# Minibinder substitutions against a Microbacteriaceae nucleotidyltransferase

A phenylalanine sits midway along a strand of this Microbacteriaceae nucleotidyltransferase, with arginines toward one end of the strand and an acidic loop nearby. That surface was the site for a 68-residue minibinder.

Target sequence: MPQIIDTAVQVELSADGDPLAFVWDRFEHTIIGQPQAVFTRTRWWEDAGTPTRIDTELWRVDAARGGEDQHRYDLRHDADGTWVLSLDWG

Starting binder: SIARLKRAFRRRLAEALRGYDYRIVMRRNDRGDYVYNILAYGRYANYYYYIRLDPEFRLKEFEVRRLN

Here is the predicted structure of the unmutated complex.
Amino acid sequence: MPQIIDTAVQVELSADGDPLAFVWDRFEHTIIGQPQAVFTRTRWWEDAGTPTRIDTELWRVDAARGGEDQHRYDLRHDADGTWVLSLDWG
Amino acid sequence: SIARLKRAFRRRLAEALRGYDYRIVMRRNDRGDYVYNILAYGRYANYYYYIRLDPEFRLKEFEVRRLN
């Protein structure tokens, strides 16, 4: 069962701009294989009237906690430069 | 750098898709190519784009298909 985390994390990036690792819950999580980036533009309903379009950047990664415990995670990269670990898929 | 080329390409895609909602998925394949799969949602038509760039970020394949 996926676990919602929604916590800001520090992310180490490669020279190509891909996530290599992130630190969460006192462990470095090393990213394995090829991350997948998903860029969306969709409507967002905040007020009555014309919806605002919202752009999002999401990275789906497999990562090993402490070098061993591999899970699939969603990392969101927000417009302010913040990275959020949004979801742990197990 | 590749990072700058990737950012520039994302900006060009967003501009080309002005007026559309979209979902762009980028991944690397076994050869290190950059593969983009794009769904673009317009008012009257939806499109699928497949774009493949080599490891030096040079265009190698480009396909577009109208979905409706």

All structures and binding changes here are a computational model's predictions, not observations.

The binder's first strand paired with the target's through backbone hydrogen bonds, from binder Y22, I24 and M26 to target R41, F39 and A37. Its first helix reached the target loop carrying D16 and D18. In each round a script made substitutions in the parent, the best design so far.

## 1. I24→R and V25→D

With I24→R and V25→D, the binder was far less likely to bind, by the model. I24 had packed against target F39, and V25 against target Q36 and V38. No reliable complex emerged, perhaps because charged groups suit these largely nonpolar contacts poorly.

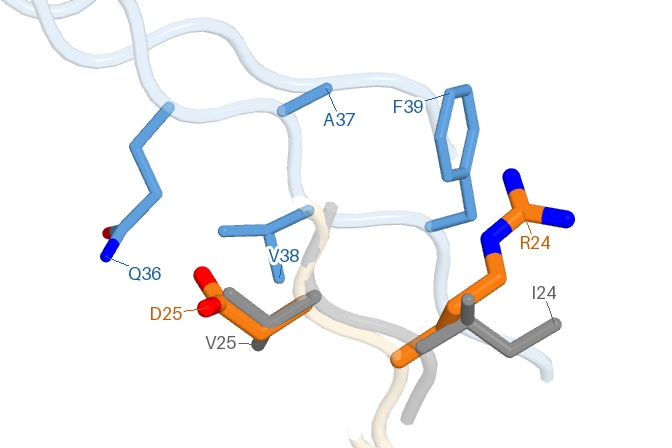
I24→R and V25→D overlaid on the parent's pose by target Q36 to F39, with old side chains gray, new ones orange and target residues blue. These views use one predicted model apiece and draw its polar contacts as dashes; the description keeps to bonds found in a majority of the models.

## 2. R18→H, I24→V and M26→G

R18→H, I24→V and M26→G together cut the predicted likelihood of binding sharply, leaving no dependable pose. Binder R18 had only grazed target R41, whereas I24 covered target F39 and M26 lay against target A37 and W59. Valine and glycine would both give up hydrophobic packing, and glycine may also loosen the strand.

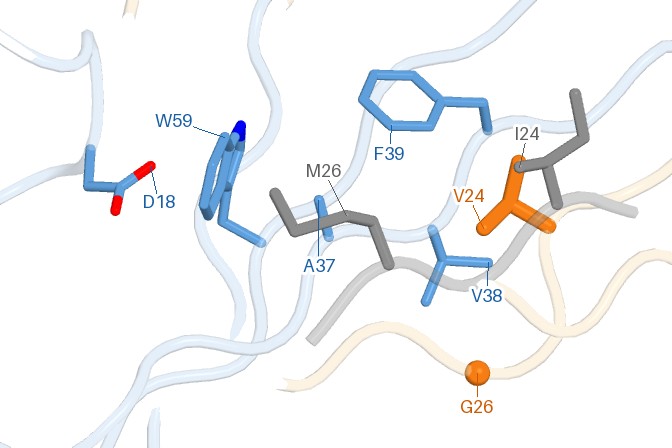
M26→G and I24→V overlaid on the parent's pose near target A37, F39 and W59.

## 3. L17→M and Y22→R

The model rated L17→M with Y22→R much less likely to bind and could not place it confidently. L17 had scarcely touched the target. Y22 had packed along target F39, T40 and R41 and hydrogen-bonded to R41, so replacing its ring with a positive charge beside that arginine is the likelier cause.

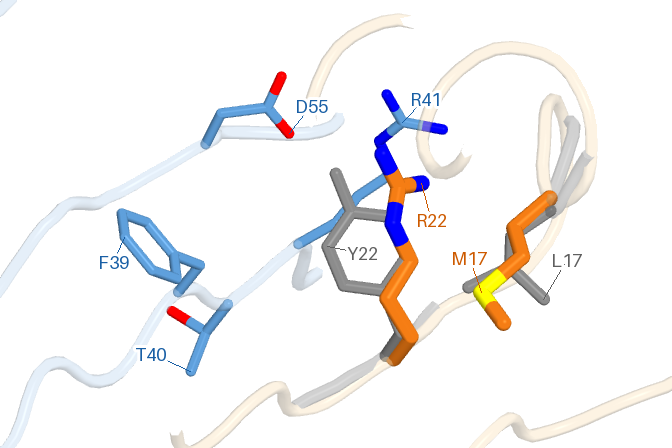
Y22→R and L17→M overlaid on the parent's pose near target F39, T40 and R41.

## 4. A3→N, R18→Q and R23→F

After A3→N, R18→Q and R23→F, modelled binding became far less likely, with no trustworthy pose. Binder A3 had rested on target D16, and R23 on target V38 and T40, close to the like charge of target R60. Phenylalanine removed that charge but may have fitted poorly, though the other substitutions could equally be responsible.

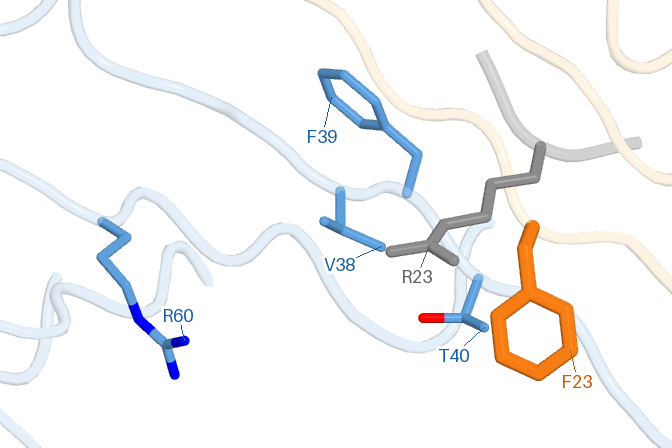
R23→F beside target V38, T40 and R60.

## 5. Y22→S, R23→W and I24→T

Y22→S, R23→W and I24→T left the binder much less likely to bind in the model, which settled on no clear complex. Both residues packed against target F39, Y22 and I24, became smaller and more polar, while a bulky ring arrived between them. Lost packing is a plausible explanation.

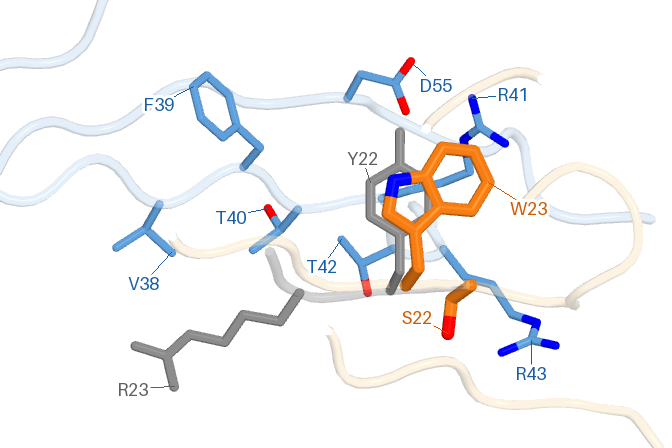
R23→W and Y22→S overlaid on the parent's pose along target V38 to R43.

## 6. I2→Y and R23→N

The pair I2→Y and R23→N was less likely to bind, by the model. Y2 still packed on target D16 and added a backbone hydrogen bond to it. N23 hydrogen-bonded to target T40 but lost arginine's packing on V38 and T40. Elsewhere, hydrogen bonds formed to target R41 and R43, while salt bridges from binder D21 to target R53 and binder R28 to target D16 disappeared. The new bonds apparently did not offset the losses.

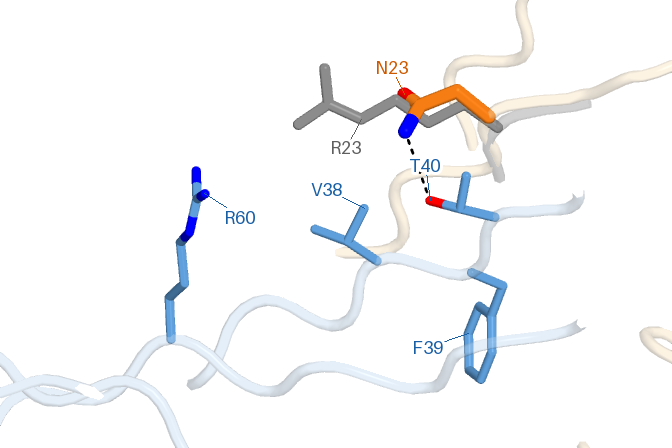
R23→N beside target V38, T40 and R60.

## 7. K6→R

K6→R made binding more likely, according to the model, and this variant became the parent. Arginine kept lysine's hydrogen bond to the backbone of target D16 and its salt bridge with target D18, and also packed on D16. Its broad, flat guanidinium group may fit the acidic loop better.

Other contacts shifted too. Binder R28 switched from target D16 to D18, the backbone of binder A14 bonded to target R41, and binder D21 traded its salt bridge with target R43 for a hydrogen bond to that residue's backbone.

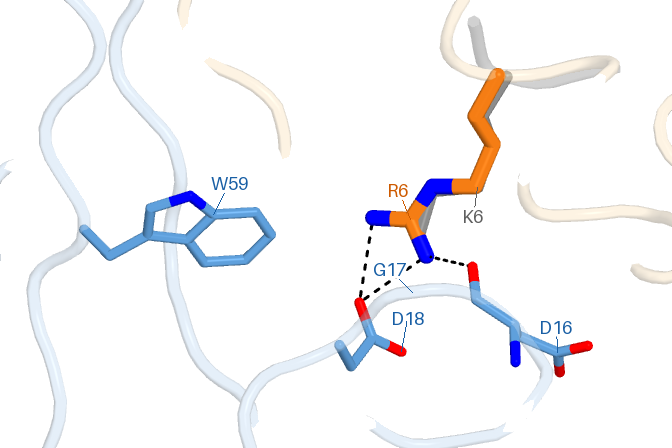
K6→R beside target D16, G17, D18 and W59.

## 8. R27→V

On its own, R27→V made the binder far less likely to bind in the prediction, and no reliable pose remained. R27 had merely brushed target P35, so its contacts do not explain the result.

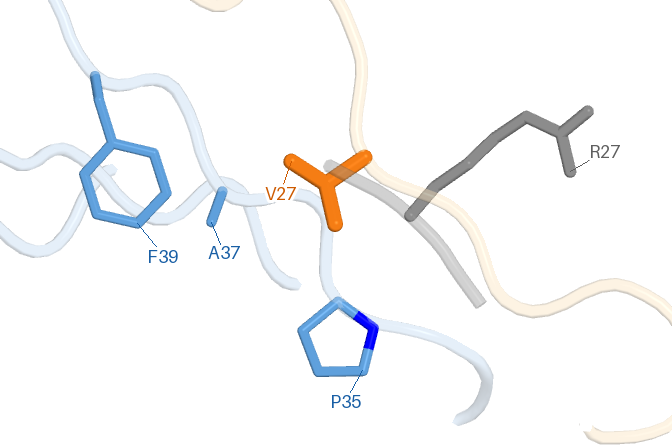
R27→V overlaid on the parent's pose near target P35, A37 and F39.

## 9. Y22→T, I24→F and D30→N

Combining Y22→T, I24→F and D30→N lowered the modelled chance of binding steeply and left the pose uncertain. Binder D30 had no lasting target contact. Threonine would cover less of target F39 to R41 than tyrosine did, and phenylalanine, although hydrophobic, may have been the wrong shape against F39.

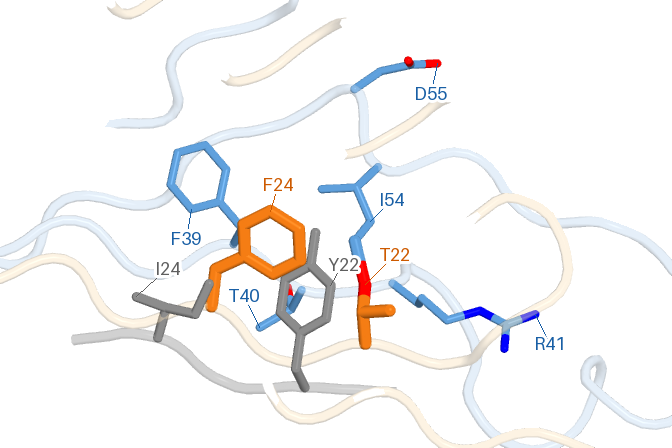
Y22→T and I24→F near target F39, T40 and R41.

## 10. G19→D and R27→V

A variant carrying G19→D and R27→V was much less likely to bind, the model predicted, and lacked a credible pose. G19, in a binder loop, had no steady target contact. Since R27→V alone had produced the same outcome, this round said little about the aspartate.

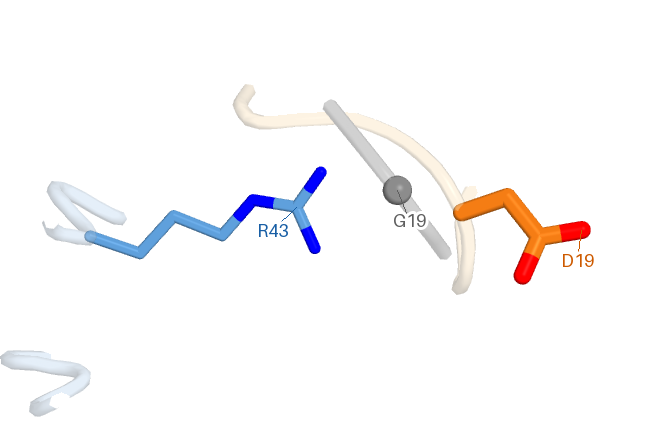
G19→D overlaid on the parent's pose near target R43.

## 11. R12→M and F57→M

With R12→M and F57→M, the model judged binding more likely, and both were carried forward. Neither position held a steady target contact before or after. Binder R28 regained its salt bridge with target D16, while binder A14 lost its bond to target R41 and binder M26 its packing on target W59. The effect was presumably indirect, and neither substitution can be credited alone.

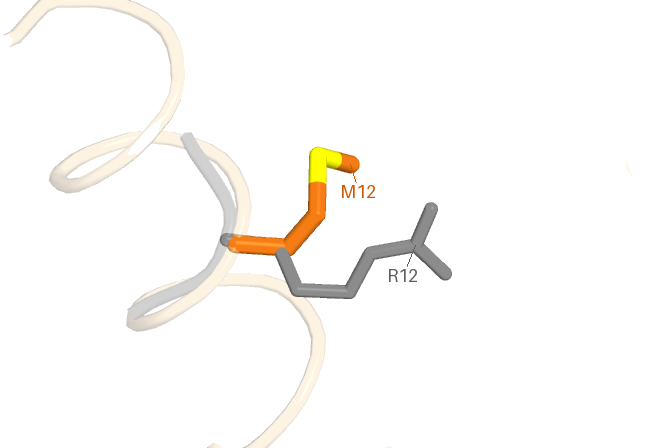
R12→M, with no target residue near enough to draw.

## 12. L5→K, R23→V and D54→S

L5→K, R23→V and D54→S left the binder about as likely to bind as the parent, by the model, and the parent was retained. Binder positions 5 and 54 made no steady target contact. V23 removed the charge near target R60 but only skimmed target V38, F39 and T40. Binder Y22 also lost its packing on F39, and binder R28 its bridge to target D16, so gains and losses may have cancelled.

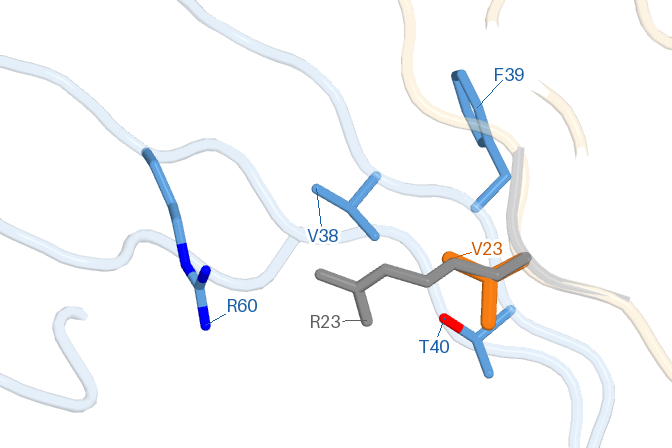
R23→V beside target V38, F39, T40 and R60.

## 13. R23→V, N37→R and E61→R

R23→V with N37→R and E61→R raised the predicted likelihood of binding, and all three entered the parent. This time V23 packed against target T40, while binder positions 37 and 61 had no steady target contact in either form. Valine suits a strand and avoids repulsion from target R60. However, it had brought no net gain with different partners in round 12, so the result belongs to the combination.

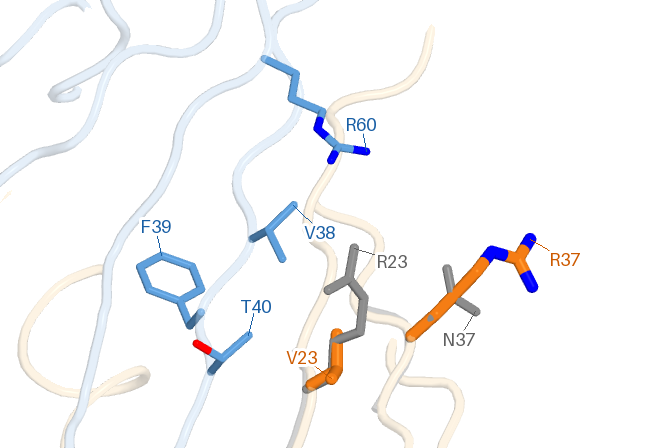
R23→V and N37→R, with target V38, F39, T40 and R60.

## 14. R6→I and Y22→V

R6→I plus Y22→V was far less likely to bind, by the model, which found no convincing arrangement. Isoleucine cannot reproduce R6's salt bridge with target D18, and valine offers much less surface than Y22 had laid against target T40 and R41. Either loss could have mattered.

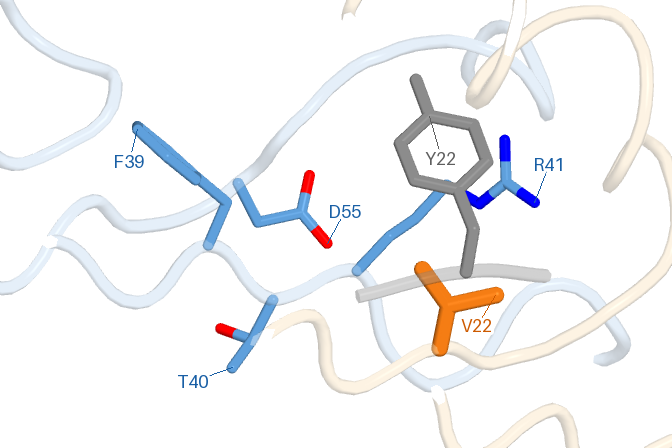
Y22→V near target F39, T40, R41 and D55.

## 15. A14→K

The single substitution A14→K made modelled binding much less likely, with no secure pose. In the parent, A14's backbone was again hydrogen-bonded to target R41. A long, positive side chain probably crowded or repelled that arginine where the helix approached it.

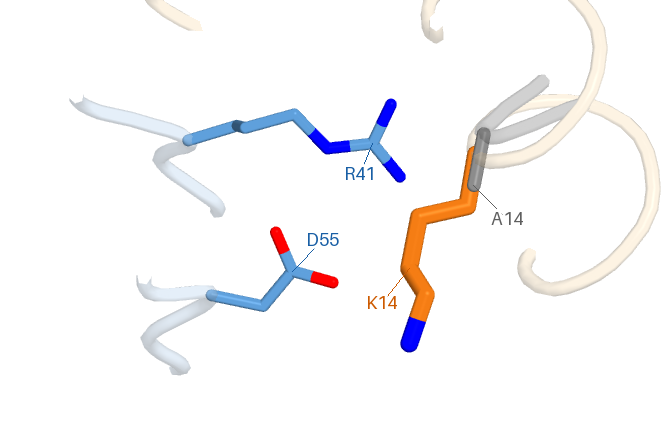
A14→K overlaid on the parent's pose near target R41 and D55.

## 16. R6→G and R28→V

Following R6→G and R28→V, the computed chance of binding fell a long way and the pose became unreliable. Binder R6 had formed a salt bridge with target D18, and binder R28 with both D16 and D18. Removing both arginines likely left the acidic loop without partners, and glycine may also have weakened the helix.

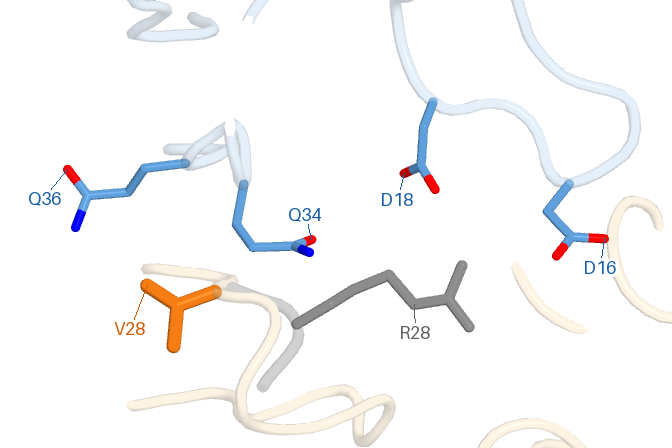
R28→V overlaid on the parent's pose near target D16, D18, Q34 and Q36.

## 17. A3→L, R6→I and D21→A

A3→L, R6→I and D21→A gave a binder far less likely to bind, by the model. L3 just grazed target G17, where alanine had packed on D16, and I6 made no steady target contact. A21 lost the salt bridge to target R53 and packed on target T42, R43 and W45, while binder Y41 also met R43. The new packing seemingly could not replace charge pairing at both ends of the site.

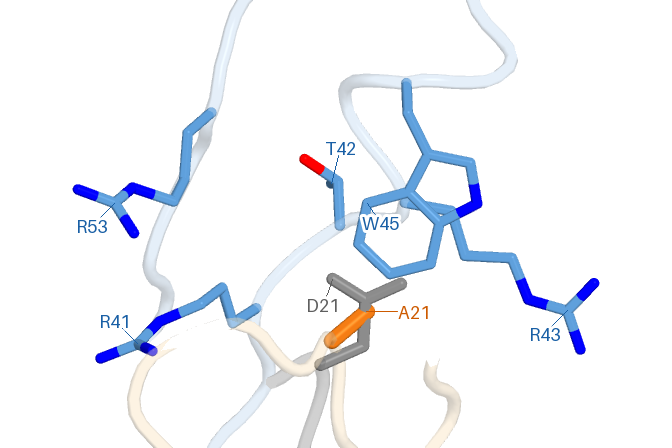
D21→A among target R41, T42, R43, W45 and R53.

## What the target wants

The best design came from round 13 and carried K6→R, R12→M, R23→V, N37→R, E61→R and F57→M. By the model, it was far more likely to bind than the starting binder, with a confidently predicted interface.

Final binder: SIARLRRAFRRMLAEALRGYDYVIVMRRNDRGDYVYRILAYGRYANYYYYIRLDPEMRLKRFEVRRLN

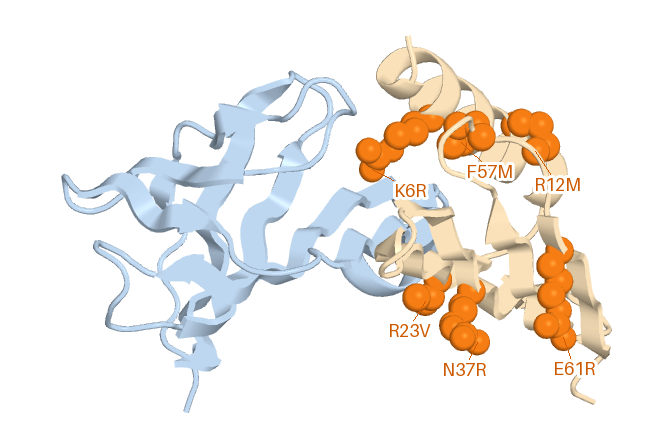
The final complex, with the target pale blue, the binder pale orange and side chains that differ from the start as orange spheres.

The predictions favor a binder strand paired with target A37 to R41. It carries tyrosine at 22 against target T40 and R41, and hydrophobic residues at 24, 25 and 26 against target F39, V38 and W59 respectively. Valine suited position 23 in the final combination. They also favor opposite charges at both ends: binder R6 and R28 for the target's D16 and D18 loop, and binder D21 for target R53. Most of these preferences rest on combined substitutions, although arginine over lysine at 6 was tested alone.

The predictions argue against shrinking or charging binder positions 22 and 24, removing the arginines facing the acidic loop, or placing lysine at 14, where alanine sat close to target R41. They also favor keeping binder R27 over valine, despite how little it touched the target.